The target is UPF0346 protein Q75_08070 from Bacillus coahuilensis, possibly a single domain of it, and the binder is a 118-residue nanobody.

Target sequence: MRKSFYHFLMRYRGGRPGDDISEFAEAAFLDHGFPKATEDYHEICHYLELNGDYLSSMTTFDKVYEEYLIWEK

Starting nanobody: EVQLQASGGGLVQPGGSLRLSCAASGITFSSYNMSWYRQAPGKQREVVATITYRGRPLYQDSVEGRFTISRDMAKNTVYLQMNSLKPEDTAVYFCNARLRGSYGESYWGQGTQVTVSS

Predicted starting complex, target first:
Amino acid sequence: MRKSFYHFLMRYRGGRPGDDISEFAEAAFLDHGFPKATEDYHEICHYLELNGDYLSSMTTFDKVYEEYLIWEK
Amino acid sequence: EVQLQASGGGLVQPGGSLRLSCAASGITFSSYNMSWYRQAPGKQREVVATITYRGRPLYQDSVEGRFTISRDMAKNTVYLQMNSLKPEDTAVYFCNARLRGSYGESYWGQGTQVTVSS
């Protein structure tokens, strides 16, 4: 069974202080509107551009998404 | 240069209230996302609430409706009003400031202990 990007991201919660990926995961956990069922990069990018003011940089999202694609295999 | 000073912790009975304060220097809130985290003994540090650079509050489900995050731009201070406290809220609470941008820095205050015990 394939898991969504959101479920993959939640694995990064509880990371070291100052870890931008961990901070993203924690903030996304608070965001009730986060698209939890999708794996589509462009759909998630669009969401974050409109609703992701808690995310410090889209670079952080891109780093995690790249890891997600590797993990997915 | 950036300093965060958290305070307001203490011992309270279940159902009680506390207000945590995080006094900030060296930052402008319009450039930072501010958060409260907590860490209970033997547990990982977890986010409790965030107030974004635009002033939008976000809460963990376990505290929504009981906790309120706010900021006072004139005093450069972030607050966490904690009502209806439960034993499971017992933890060290930390404030955090994350600068917006690809290479932005994250700053952490000293923790303040909150203990909820009958």

The site includes target helix residues E23, E26, L30 and T59, along with loop residues around P17, H32 and D53 to S57. Numbering is sequential along each chain, not by an antibody scheme. All structures and outcomes here are computed, and none is measured. Each round mutates the baseline, the best design so far, and is compared with it.

With R54K and S102L, the binder is predicted to grip the target better. In CDR2, lysine only grazes target D53, as arginine did. In CDR3, S102 hydrogen-bonds to target S57 and T59, whereas leucine rests against T59. Nonpolar contact may compensate for the lost bonds, but neither mutation can be credited alone. Both enter the baseline.

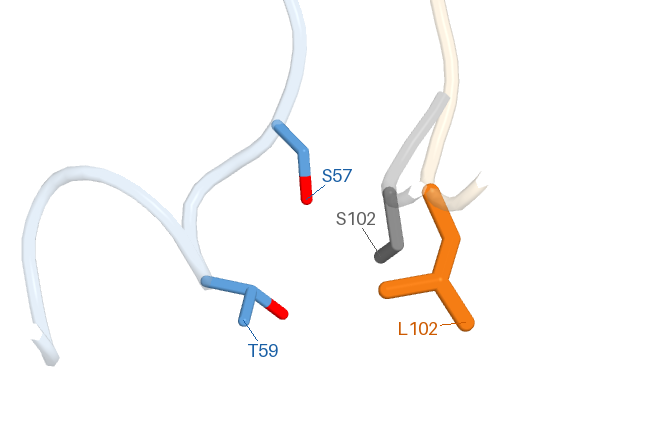
S102L beside target S57 and T59, with the old side chain gray, the new one orange and target residues blue. The close-ups each come from a single predicted structure, whose polar contacts are dashed; the text counts only contacts that most of the models share.

Introducing N33K and L58Y sharply lowers predicted affinity. In the baseline, N33 in CDR1 hydrogen-bonds to the backbone of target D53 and Y54, and L58 in CDR2 lies against target L30 and Y54. The variant cannot be placed reliably, so crowding by the larger side chains is only a guess. The pair is dropped.

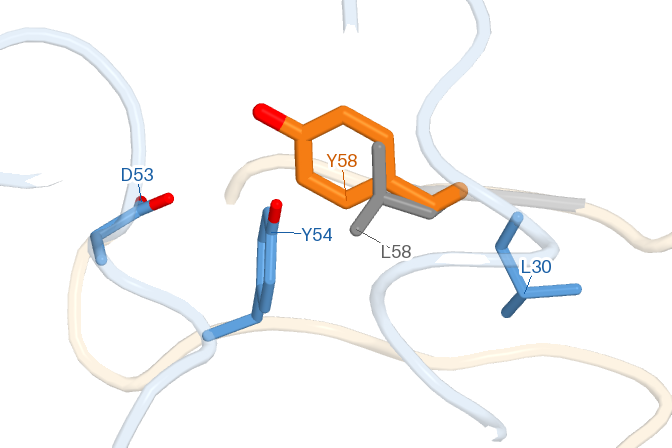
L58Y laid onto the earlier pose, near target L30, D53 and Y54.

In the modelled complex, the T52N and S106D variant binds far less favorably than the baseline. T52 in CDR2 hydrogen-bonds to target D53 and sits against Y54, while S106 in CDR3 hydrogen-bonds to target E23. No dependable pose emerges. Aspartate could repel E23, and asparagine may fit differently from branched threonine. Neither is kept.

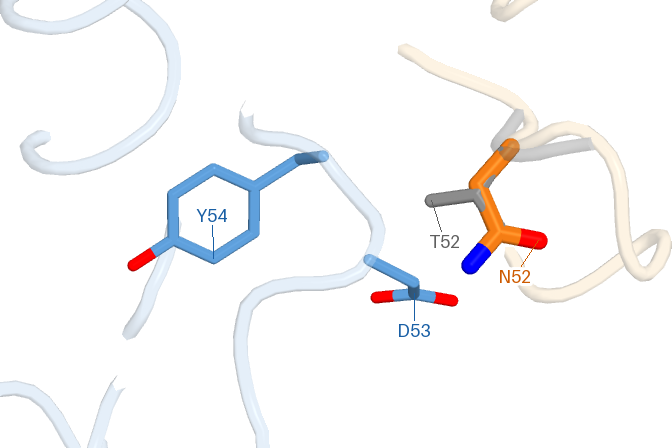
T52N overlaid on the earlier pose, beside target D53 and Y54.

Here L102E and S106Q lower predicted binding steeply. Glutamate puts a charge where leucine meets target T59, and glutamine lengthens the side chain that bonds to target E23. Either might be unsuitable, but the pose is too uncertain to show new contacts. The baseline stands.

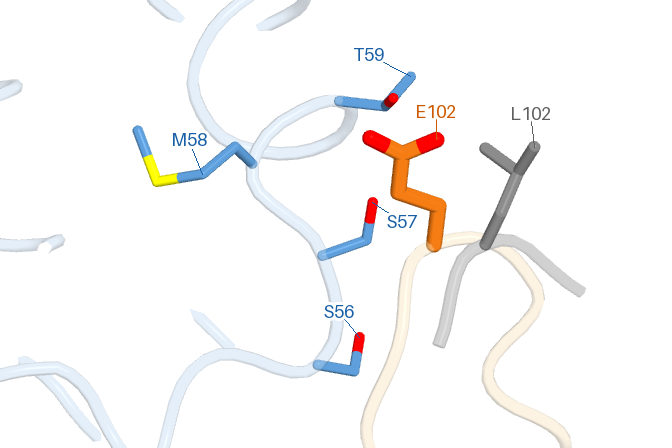
L102E superimposed on the earlier pose, near target S56, S57, M58 and T59.

According to the prediction, Y53M and Y59S make the binder much worse at holding the target. Both remove CDR2 aromatic rings: Y53 leans on target D53, and Y59 only brushes target L30 and H32. The rings may also support the binder's own shape, though without a trustworthy pose this remains speculation. Both tyrosines stay.

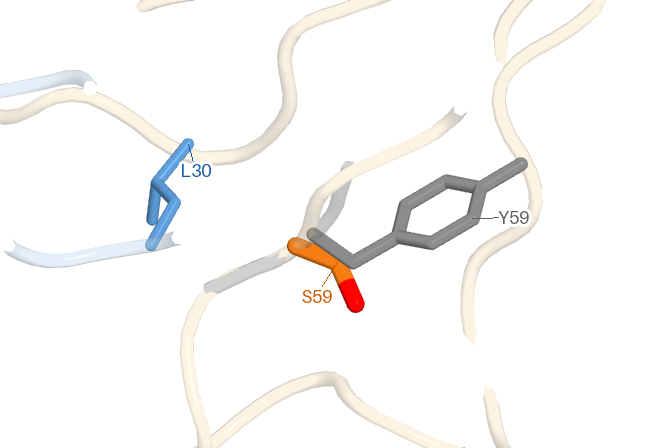
Y59S near target L30.

With R56K and L102V, the predicted grip is about the same. R56 in CDR2 forms a salt bridge with target D53 and a hydrogen bond to the backbone of target N51, while K56 makes no lasting contact. Valine only skims target S57 and T59, and binder T52 loses its bond to D53. However, binder K54 now forms a salt bridge with D53, which may offset these losses. The baseline is unchanged.

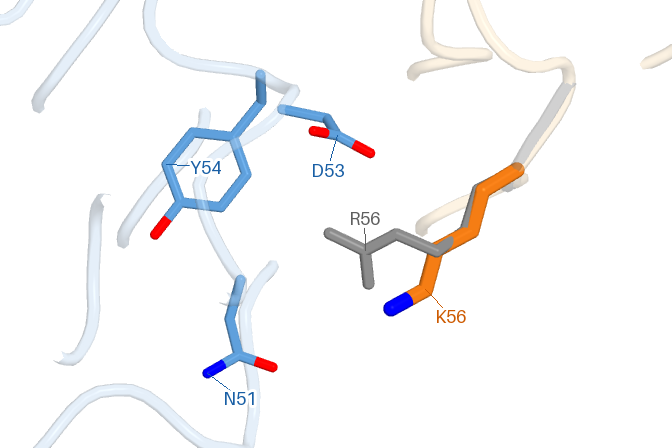
R56K with target N51, D53 and Y54.

Introducing L58M raises predicted affinity. Methionine keeps leucine's contacts with target L30 and Y54 and also reaches target D31. Its longer, flexible, unbranched chain probably follows this largely hydrophobic surface more closely. M58 joins the baseline.

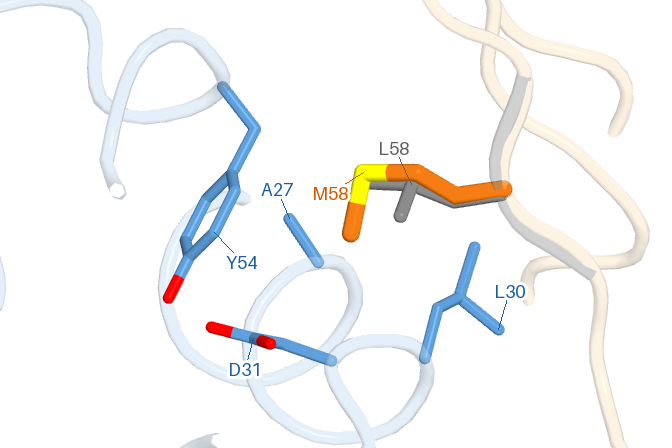
L58M among target A27, L30, D31 and Y54.

The T52L and R98W variant is computed to bind far less favorably. R98 in CDR3 forms a salt bridge with target E23, hydrogen-bonds to the backbone of target G18 and lies against target D20 and S56. Tryptophan cannot supply its charge, and leucine lacks the hydroxyl that T52 offers target D53. These are plausible costs, although the variant's placement is unresolved. Both are discarded.

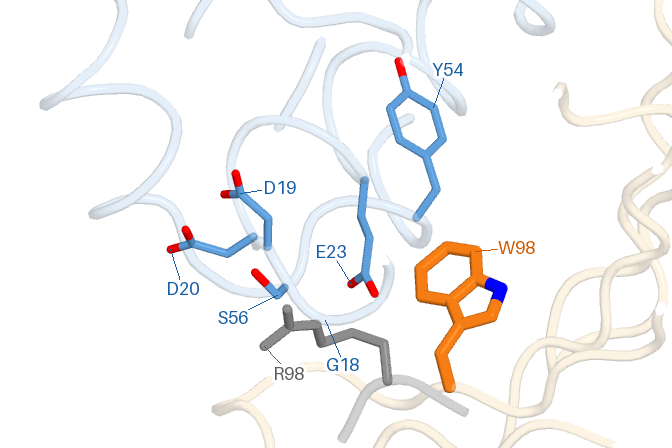
R98W with target G18, D19, D20, E23, Y54 and S56.

Here N33S and M58L greatly lower predicted binding. The shorter serine still bonds to the backbone of target D53 but loses both the hydrogen bond and the packing with target Y54. Leucine touches only target L30, and binder Q60 leaves target F29. Both mutated positions thus let go of Y54, which may explain the size of the drop. Neither is carried forward.

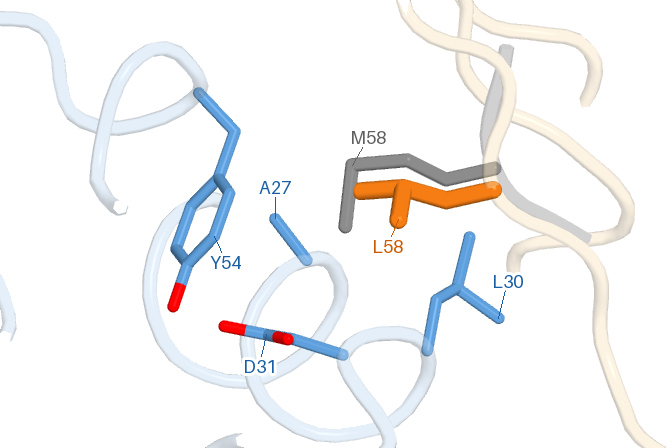
M58L near target A27, L30, D31 and Y54.

According to the prediction, S106A makes the binder worse at holding the target. Serine hydrogen-bonds to target E23, while alanine makes only glancing contact with target G18 and E23. Since only a hydroxyl is removed, that bond is the likely source of the difference. S106 stays.

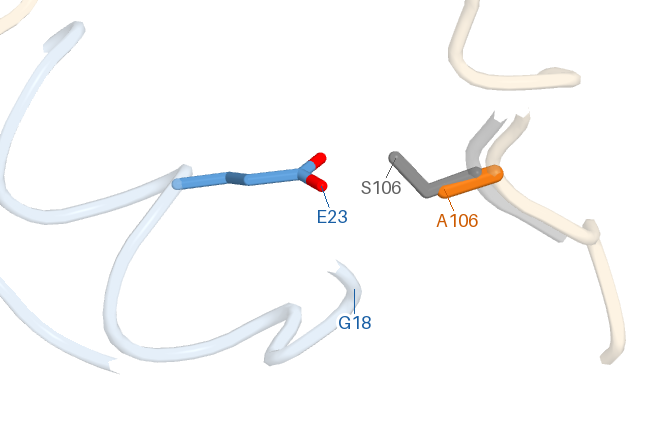
S106A beside target G18 and E23.

With T52E and G101L, the modelled grip is far worse. Glutamate replaces the hydrogen-bond donor next to target D53 with a like charge. G101 in CDR3 bonds backbone to backbone with target S56, a close approach that a side chain could obstruct. No convincing pose is available to test either idea, and the pair is set aside.

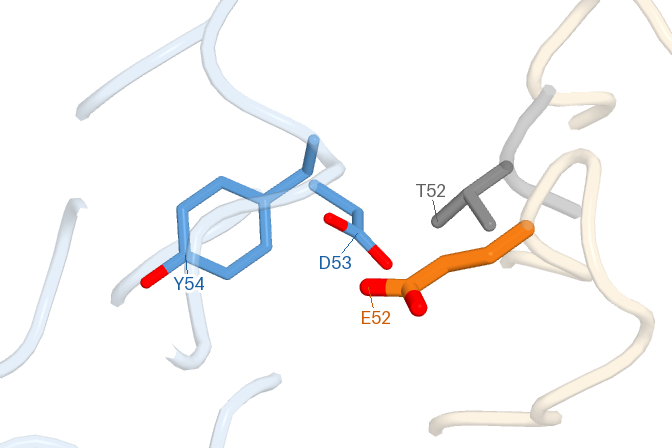
T52E beside target D53 and Y54.

Introducing M58L and Y103S lowers predicted affinity. Leucine retains target L30 and Y54 but loses D31, reversing the earlier gain. Position 103 in CDR3 has no stable target contact before or after, yet neighboring L102 comes away from target T59, so the tyrosine may help shape the loop. The baseline holds.

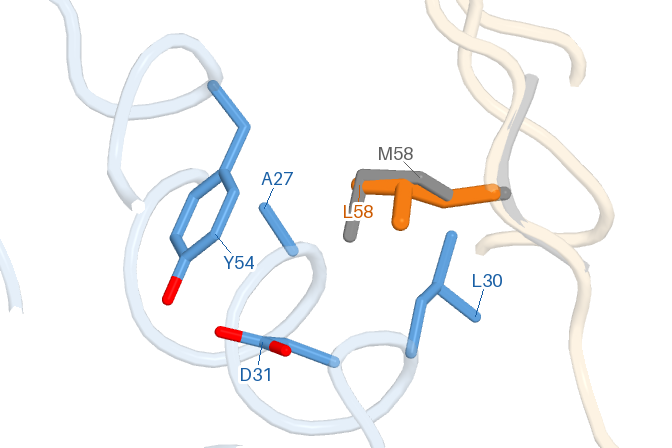
M58L with target A27, L30, D31 and Y54.

In the modelled complex, the Y53V and G101R variant binds far less favorably. Valine removes the ring lying on target D53, and arginine adds bulk where glycine meets the backbone of target S56. The binding geometry is uncertain. This is another steep loss involving each position, though the pairing hides their separate effects. Neither is kept.

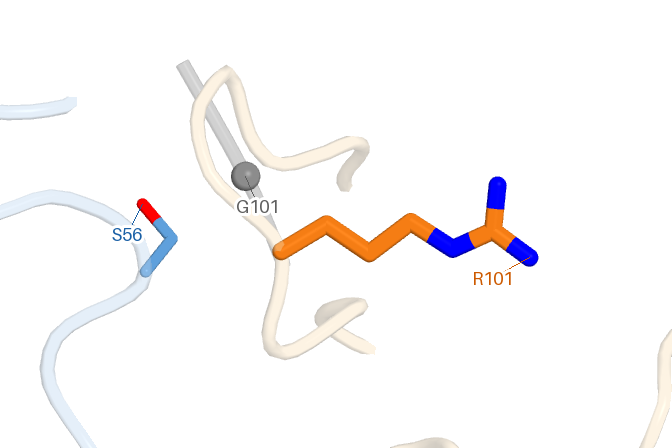
G101R near target S56.

Here T50L and L102S raise predicted binding. T50 in CDR2 hardly reaches target L30, whereas leucine settles against the ring of target Y54, a suitable nonpolar partner. Position 102 returns to its starting serine, now bonding to target S56 through its backbone. Binder Y103 takes over the contact with target T59, the backbone of binder G104 bonds to target D20, and framework R45 meets target P17. The gain could come from the new packing, an adjusted CDR3 or both. Both mutations enter the baseline.

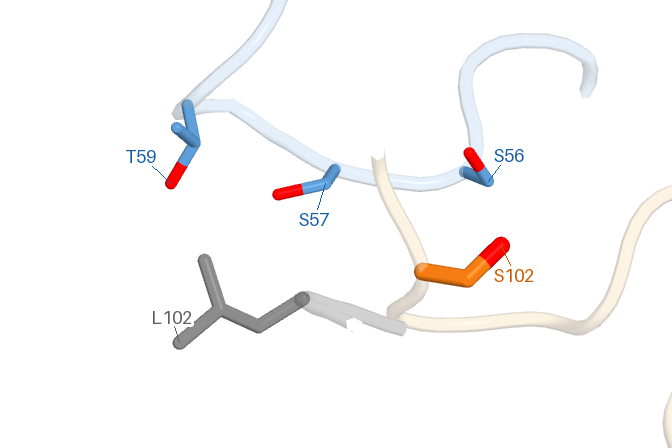
L102S with target S56, S57 and T59.

According to the prediction, M58Y makes the binder worse at holding the target. Tyrosine touches the same target residues as methionine, L30, D31 and Y54, but its neighbors change partners. Binder T52 and R56 lose their bonds to target D53, and R56 also loses the target N51 backbone. Binder Y53 and K54 bond to D53 instead, apparently without making up the loss. The rigid ring may displace CDR2. M58 stays.

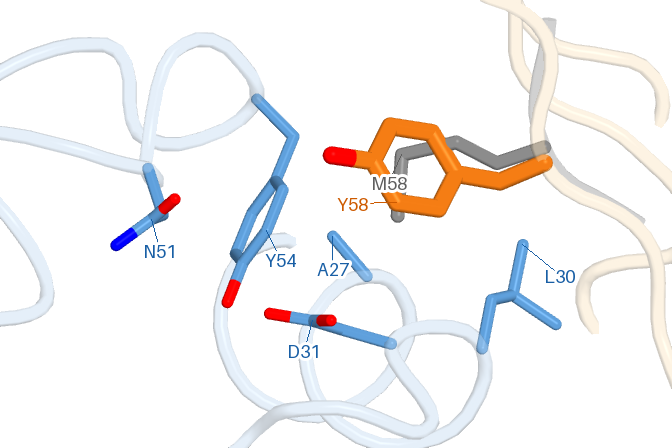
M58Y among target A27, L30, D31, N51 and Y54.

With N33Y and L50I, the predicted grip is much worse. Y33 spreads across target D53 to S56 and bonds to the backbone of D53 and L55, but no longer to that of Y54. Isoleucine leaves target Y54 for A27 and L30, and binder Q60 loses target F29. The broader contact may come at the price of a poorer fit around Y54. Both are dropped.

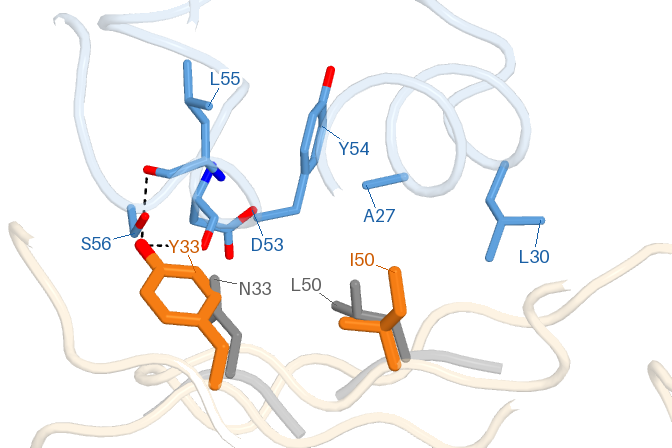
N33Y and L50I with target A27, L30, D53, Y54, L55 and S56.

Introducing L50W sharply lowers predicted affinity. Tryptophan keeps target Y54 and adds E23 and A27, while binder Y103 gains target D20 and W108 gains target G18. However, binder N33 no longer packs against target Y54, and framework Y37 and Q44 lose target E26 and G14. The large ring probably wedges the surfaces out of alignment. L50 stays.

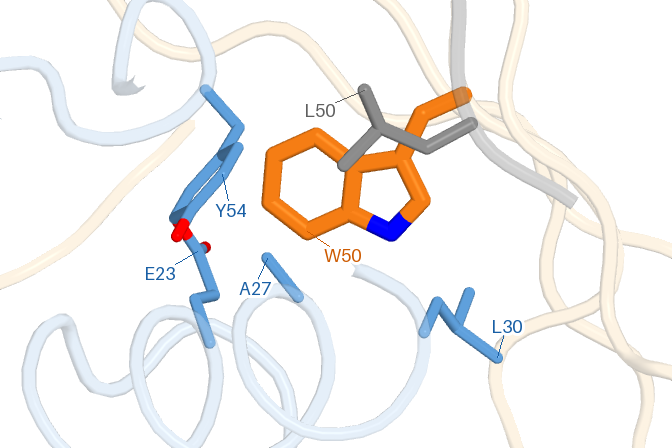
L50W among target E23, A27, L30 and Y54.

The best design is the baseline from round 14, carrying T50L, R54K and L58M relative to the start. It is predicted to bind far better than the starting nanobody, with a confidently modelled interface.

Final nanobody: EVQLQASGGGLVQPGGSLRLSCAASGITFSSYNMSWYRQAPGKQREVVALITYKGRPMYQDSVEGRFTISRDMAKNTVYLQMNSLKPEDTAVYFCNARLRGSYGESYWGQGTQVTVSS

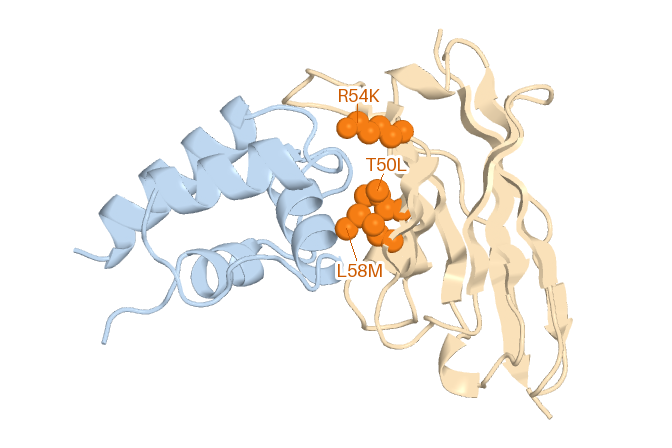
The whole final complex, with the target pale blue, the binder pale orange and side chains that differ from the start as orange spheres.

The predictions favor medium-sized nonpolar side chains against target L30 and Y54: methionine at binder position 58, which outperforms leucine and tyrosine, and leucine at 50, which far outperforms tryptophan. Framework Y37, V47 and Q60 extend this contact over target E26, F29 and L30.

Around that patch, they favor hydrogen-bond donors and positive charges facing the target's acidic residues. Binder T52 and R56 meet target D53, binder R98 and S106 meet target E23, and binder N33 holds the backbone of target D53 and Y54. In CDR3, binder G101 and S102 bond to target S56, and binder E105 pairs with target R16. Of these, only S106 is tested alone, and positions 56 and 102 show some tolerance.

The predictions disfavor large rings at 50 and 58 and loss of the hydroxyl at 106. Paired mutations also suggest avoiding acidic side chains facing target D53 or E23, bulk at 101, and replacement of binder N33, T52, Y53 or R98. An added contact appears to help most when the surrounding ones survive.